Fitting a nanobody to the helical face of a phage connector protein

How do you hold on to a surface where acidic side chains lie among greasy ones? Cover the hydrocarbon and you risk taking water away from a charge. That was the problem posed by this site, several helices and an adjoining loop on a phage head-tail connector protein from Blautia. All structures and binding effects here were computed rather than measured, and they may be mistaken.

The target sequence: MAYTETDLEITVDWLKDMLREKSSVADTEIRDLIESCVLELKIAGVQGKLTDPLYRQAVKLYAKAHFGYDSDSEKFLKAFQNLRDSMALSGEYGGGASGL

The starting nanobody: QVQLQESGGGLVQAGGSLRLSCAASGSIFVLASHGWYRQAPGKEREFVAGIGEEDKGAYADSVKGRFTISRDNDTVYLQMNSLKPEDTAVYYCAAKQNFRNRKGKSKLYWGQGTQVTVSS

A model of the two together, with the target as the first chain:
């Protein structure tokens, strides 16, 4: 389950919009954040692509949890964990699902 | 500054075994997640195995049943059994860490890689 460099670049730009970040200085940090999220999802048994809407929602929640400085970070982290766990148990996104 | 060091690579015949180790320095890996990735010449880097806080392993289909990821204190291991020539690659350890000075932020660190060569 690989993502392309193009998918990663598109996702960085999308997250910058969601986080209200306009500077290119944060691009490397946001890239690392996406890759960290993908690792976390793989560990939980979640399959998916950076182009899939629900998978992108999980990435967005993770990014909001880990990029911000305020008390909302804990709420976003819990929301991410709940979505991650739900996706892992689903037939469509779970590690045992064939996607057929 | 976090540093990851892989060890345990080498040359082995098909059907053999190797155990890779990944040790971290300069950090605390509380709630940290670890992954092993590999890259063969001319191919994209691919996920091999991952382990999180609860010590449950996740595996790529190509290695499931043959490889086991585990963690003991500060060291993460990849036990590789029933090795095939197709497993020949540079293996990279990765680790996810939350930085306290950027509350809520996460960073993925990579090791230098260790060569695994499986001869037929």
């Amino acid at each position: 389950m690989a993502y392309t460099e193009t998918d990663l670049e598109i996702t960085v730009d999308w997250l910058k919009d969601m986080l209200r970040e306009k500077s290119s200085v944060a691009d490397t940090e946001i890239r690392d954040l996406i890759e960290s999220c993908v690792l976390e999802l793989k560990i939980a048994g979640v399959q998916g692509k950076l182009t899939d809407p629900l998978y992108r929602q999980a990435v967005k929640l993770y990014a909001k949890a880990h990029f911000g400085y305020d008390s909302d970070s804990e709420k976003f982290l819990k929301a991410f964990q709940n979505l991650r766990d739900s996706m892992a148990l689903s037939g469509e996104y779970g590690g045992g699902a064939s996607g057929l | 500054q976090v540093q990851l060091q892989e060890s345990g690579g080498g040359l082995v015949q098909a059907g053999g075994s190797l155990r890779l180790s990944c040790a971290a320095s300069g950090s605390i890996f509380v709630l940290a997640s670890h992954g092993w990735y590999r890259q063969a010449p001319g191919k994209e880097r691919e996920f091999v195995a991952g382990i999180g806080e609860e010590d449950k392993g996740a595996y790529a289909d190509s290695v499931k049943g043959r490889f086991t990821i585990s963690r003991d204190n500060d060291t993460v291991y990849l036990q590789m059994n029933s090795l095939k020539p197709e497993d020949t690659a540079v293996y990279y350890c990765a680790a996810k860490q939350n930085f306290r000075n950027r509350k809520g932020k996460s960073k993925l660190y990579w090791g230098q890689g260790t060569q695994v060569t499986v001869s037929s």

Residues are numbered sequentially along each chain, without an antibody scheme. At the outset, the nanobody's CDR3 loop lay against target E35, S36, Y62, H66 and Y69. Elsewhere, its S33 hydrogen-bonded to target E40, its R45 paired with E35, and its F47 rested on K42. Each variant was built on and compared with the best design so far, which I'll call the reference.

Variant 1. The I51V variant's predicted affinity for the target was maintained. This CDR2 residue only grazed target I43, before and after, so the lost methyl group probably contributed little. The reference kept isoleucine.

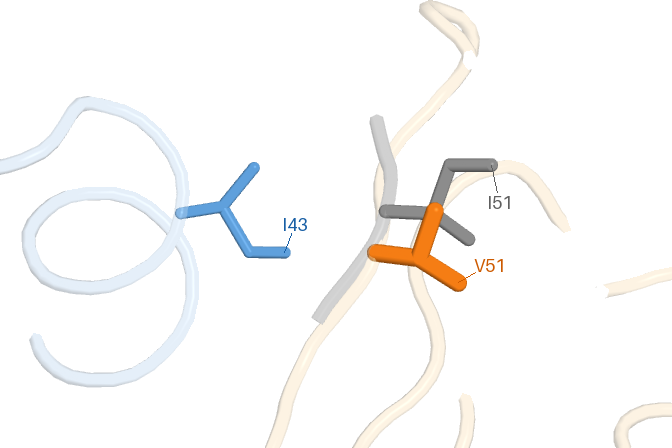
I51V beside target I43, with the old side chain gray, the new one orange and the target blue. Dashes in these pictures mark polar contacts in a single prediction; the text goes by what most predictions agree on, which may be fewer bonds.

Variant 2. G52S/R102F/G104V/L108P greatly weakened predicted binding, leaving no reliable pose. In the reference, G52 and R102 brushed target I43 and Y69, G104 made a backbone hydrogen bond with H66, and L108 lay on E35. Valine and proline both restrict a backbone and may have distorted CDR3, but no single mutation could be blamed.

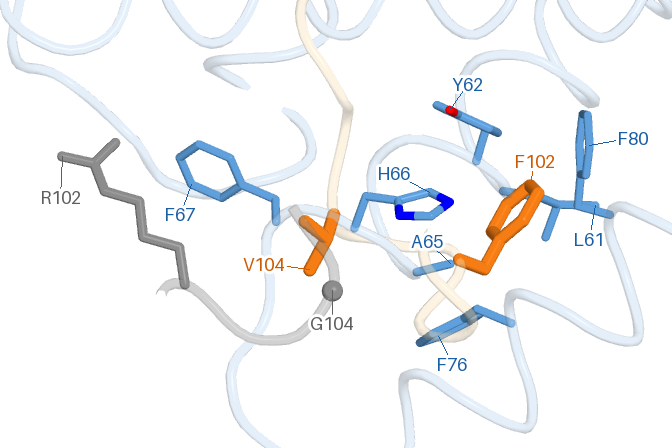
R102F/G104V laid onto the reference pose, near target Y62, H66 and F67.

Variant 3. For G35Q, the computed verdict was strongly destabilizing for binding. This CDR1 glycine had just reached target L39, and with glutamine the complex could not be modelled confidently. A long polar side chain may not have fitted there.

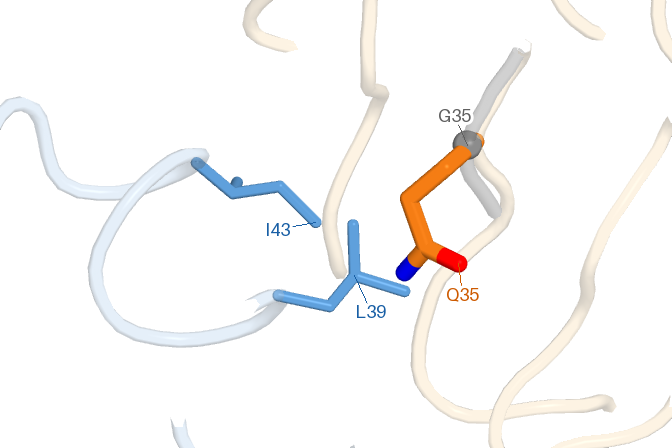
G35Q laid onto the reference pose, with target L39 and I43.

Variant 4. The I51F/G104S variant's predicted affinity fell sharply, and no dependable pose emerged. It put a ring in CDR2 near target I43 and a side chain on the glycine bonded to H66. This variant alone could not separate the two effects.

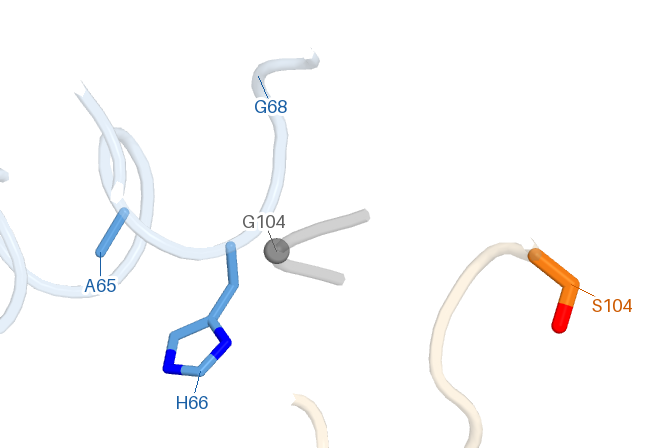
G104S laid onto the reference pose, with target A65, H66 and G68.

Variant 5. S106E weakened predicted binding. The CDR3 serine had hydrogen-bonded to target Y62 and rested against H66, whereas glutamate gave no trustworthy pose. Another negative charge was plausibly unwelcome on this acidic face.

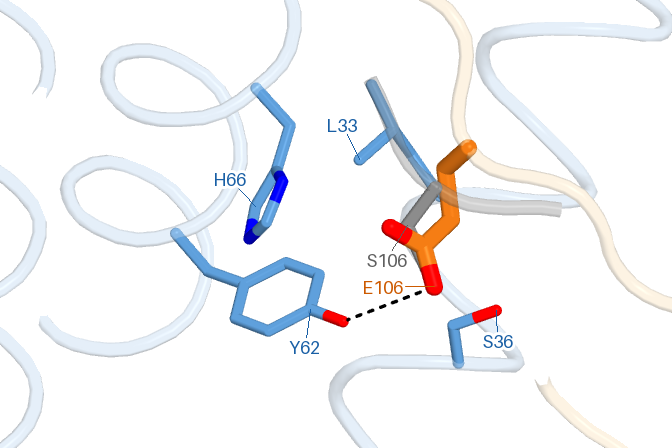
S106E with target L33, S36, Y62 and H66.

Variant 6. For G104S alone, the computed verdict was neutral. The serine made no lasting target contact, so the glycine's backbone bond to H66 appeared dispensable. That cast suspicion on I51F, or the combination, in variant 4. The reference was unchanged.

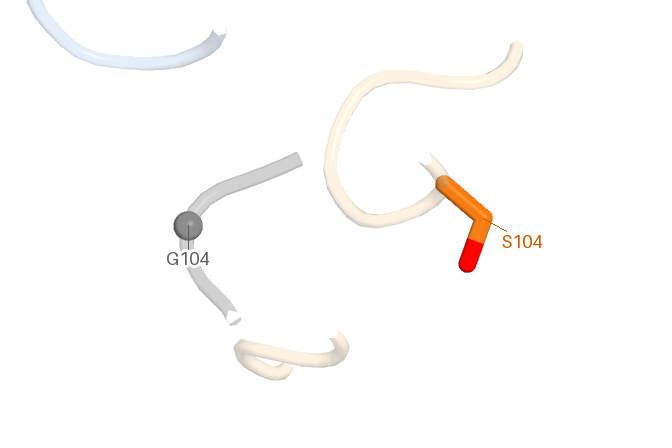
G104S with the old binder laid onto the new pose and no target residue close enough to draw.

Variant 7. The S106I variant's predicted affinity increased. Isoleucine gave up the hydrogen bond to target Y62, stayed against H66 and reached L33. Covering that leucine with hydrocarbon was apparently worth more than a polar bond that water could also supply. This became the reference.

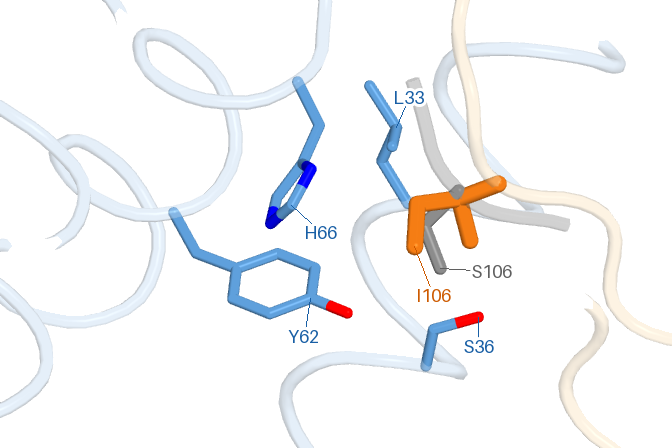
S106I with target L33, S36, Y62 and H66.

Variant 8. L108T greatly weakened predicted binding. The CDR3 leucine had been lying against target D32 and E35, and with threonine no convincing pose remained. Even acidic residues offer carbon to pack on, and a shorter, more polar side chain probably covered it poorly.

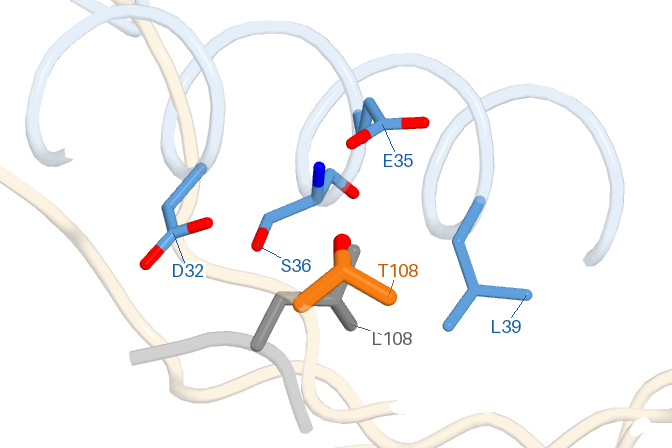
L108T laid onto the reference pose, with target D32, E35, S36 and L39.

Variant 9. For L108Y, the computed verdict was strongly destabilizing. Leucine's contacts with target D32 and E35 again gave way to an uncertain pose. Either the ring's bulk or its hydroxyl could have been responsible.

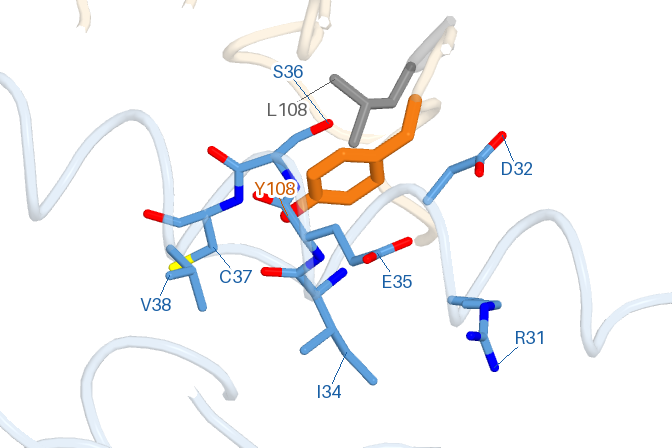
L108Y laid onto the reference pose, along target R31 to V38.

Variant 10. The L108F variant's predicted affinity increased. Phenylalanine kept target D32 and E35 and extended along the helix to S36 and L39. So a ring could fit, and tyrosine's trouble was probably its hydroxyl. Taken with threonine, this suggested a preference for a large, wholly nonpolar side chain. L108F joined S106I in the reference.

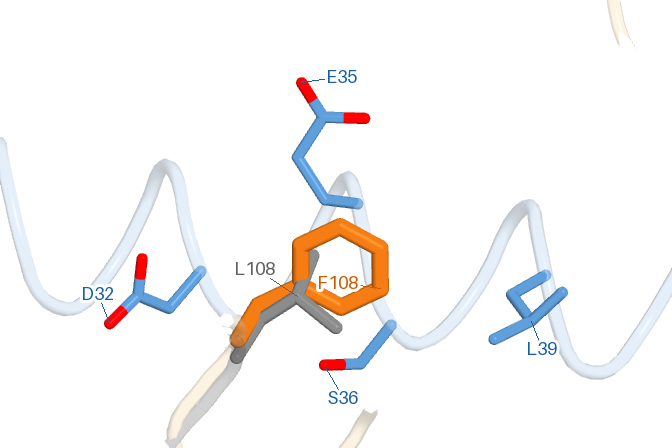
L108F with target D32, E35, S36 and L39.

Variant 11. G52P/Y59L greatly weakened predicted binding, and the pose became unreliable. These CDR2 residues had only skimmed target I43 and G96, respectively, so lost contacts explained little. Proline in place of glycine might have bent the loop, though neither mutation was tested alone.

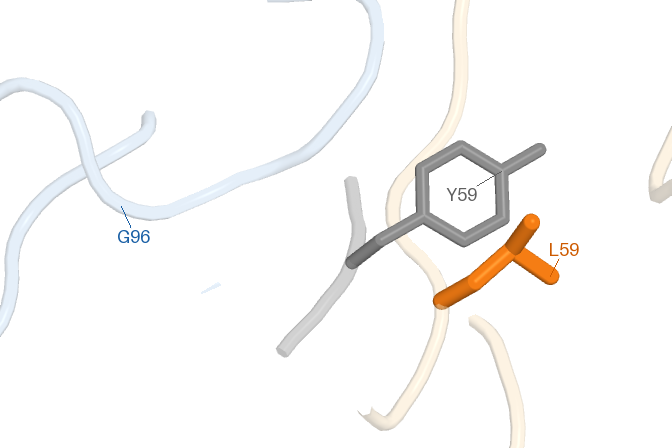
Y59L with target G96.

Variant 12. For G57T/K96T, the computed verdict was stabilizing. In CDR3, T96 gave up lysine's salt bridge to target E40 and hydrogen-bonded to S36. In CDR2, position 57 shifted its light touch from target A97 to I43. The binder's K56 also settled on I43, while its K64 lost a hydrogen bond to target G96. A closer fit may have outweighed the lost charge pair, but the credit was shared, and both mutations were carried forward.

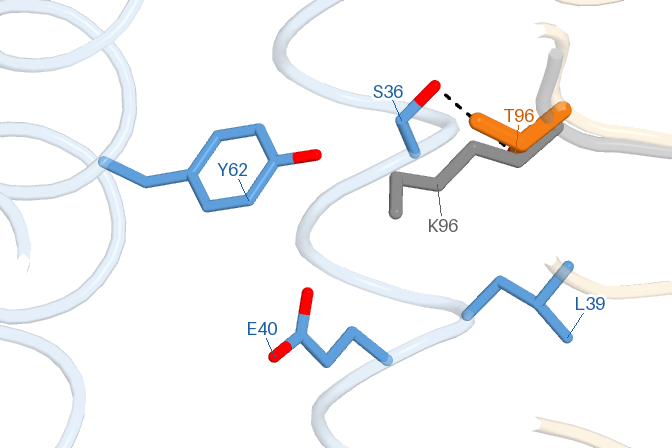
K96T with target S36, L39, E40 and Y62.

Variant 13. The G104R variant's predicted affinity was maintained. The glycine by now only brushed target Y69, and arginine found no stable partner, presumably staying in solvent. The reference kept glycine.

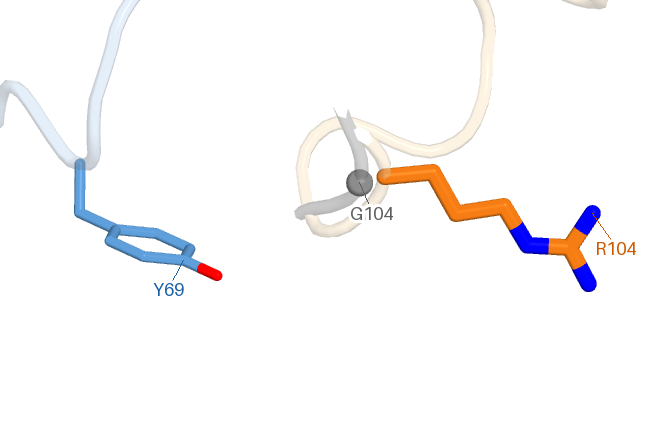
G104R with target Y69.

Variant 14. I106Y weakened predicted binding. Tyrosine still lay on target L33 and H66, although the binder's framework E44 lost touch with target T4. The contacts offered no clear explanation; perhaps the ring fitted less snugly than isoleucine.

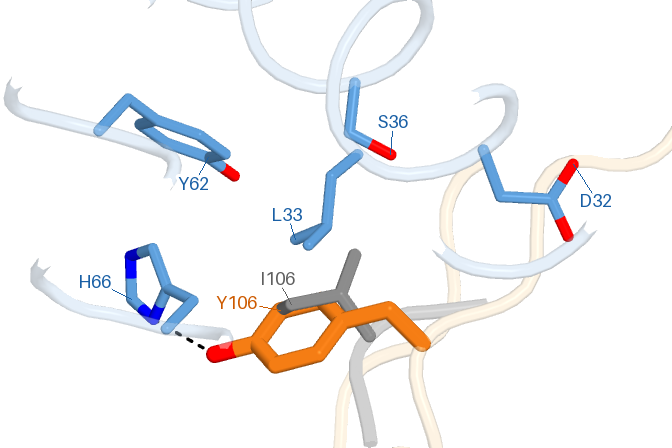
I106Y with target D32, L33, S36, Y62 and H66.

Variant 15. For G35S/G52A/R102M/K107S, the computed verdict was strongly destabilizing. Yet S35 and A52 now pressed on target L39 and I43, which the glycines had merely grazed. Position 102 still had no regular partner, and position 107 stayed near target D32 but left S36. The contacts did not account for the drop. Crowding at the former glycines, or losing positive charge near an acidic surface, were both possible causes.

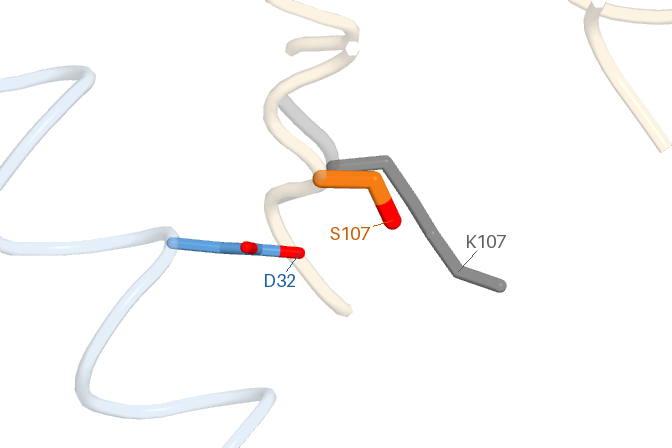
K107S with target D32.

Variant 16. The A58G/N101G/K103R/G104R variant's predicted affinity increased. R103 stayed on target Y69, added G68 and formed a salt bridge with E29. R104 lay against target H66 and S73, hydrogen-bonding to S73 and, backbone to backbone, to G68. The binder's K105 gained a backbone bond with H66. Meanwhile, G58 eased away from target I43, G101 remained without a partner, and the binder's E44 left target T4. Since G104R alone had been neutral, the other mutations may have helped the loop reseat. All four entered the reference.

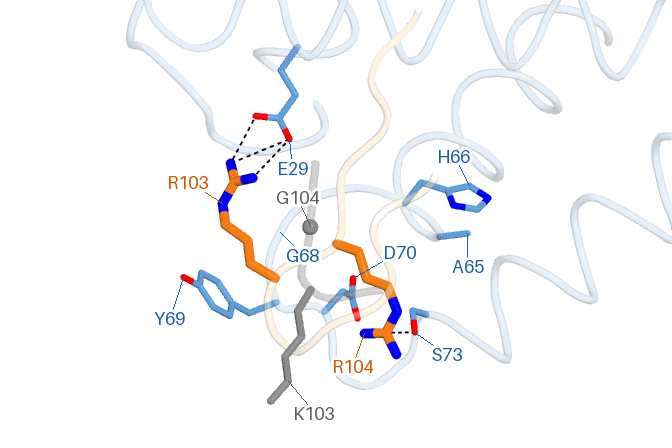
K103R/G104R with the old binder laid onto the new pose, near target E29, H66, G68, Y69 and S73.

Variant 17. R103K had essentially no effect on predicted binding. Lysine lost the salt bridge to target E29 but stayed on G68 and Y69, while the binder's R104 picked up F67. The salt bridge was therefore unlikely to explain the previous gain by itself. The reference kept arginine.

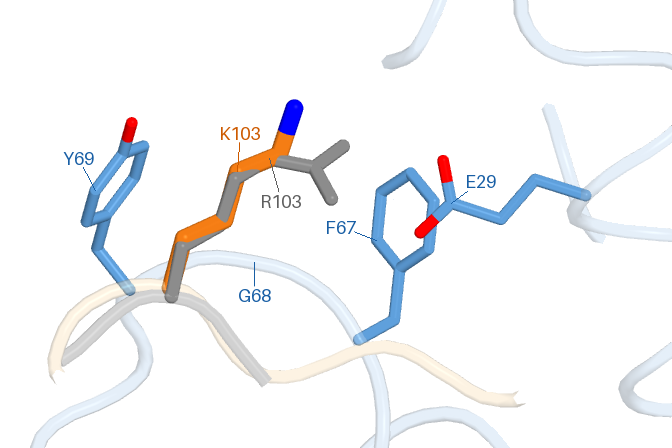
R103K with target E29, F67, G68 and Y69.

The best design overall was variant 16, carrying G57T/A58G/K96T/N101G/K103R/G104R/S106I/L108F. Its predicted binding was far better than the starting nanobody's, and its interface was modelled with confidence.

Its sequence: QVQLQESGGGLVQAGGSLRLSCAASGSIFVLASHGWYRQAPGKEREFVAGIGEEDKTGYADSVKGRFTISRDNDTVYLQMNSLKPEDTAVYYCAATQNFRGRRRKIKFYWGQGTQVTVSS

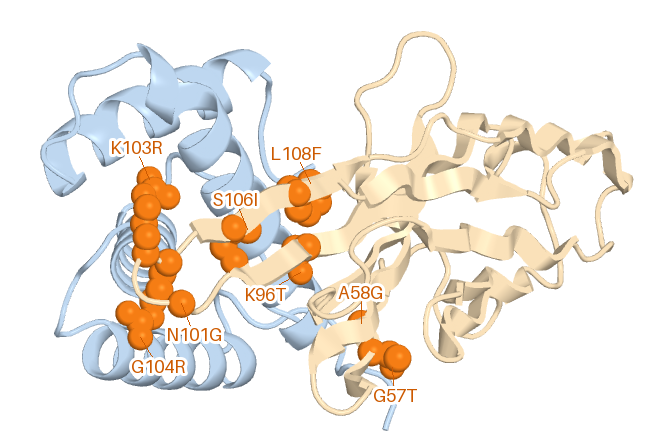
The final complex, with the target pale blue, the binder pale orange and side chains that differ from the start as orange spheres.

So what does this target want? The predictions favored nonpolar side chains at two CDR3 positions: isoleucine at 106, against target L33 and H66, and phenylalanine at 108, along D32, E35, S36 and L39. As part of combined changes, they also favored a small threonine at 96, on target S36, and arginine at 104, where the binder's backbone paired with target H66 and G68. Arginine or lysine served at 103, against Y69. Around that core, the binder's S33 bonded to target E40, F47 covered L39 and K42, K56 lay on I43 and A44, and K64 reached G96, though none of these was mutated.

The predictions argued against glutamate or tyrosine at binder position 106, and threonine or tyrosine at 108. They also favored keeping the glycines at 35 and 52, since every variant replacing either fared far worse, although only G35Q was tested alone. For all the acid on this face, the clearest predicted gains came from well-fitted hydrocarbon.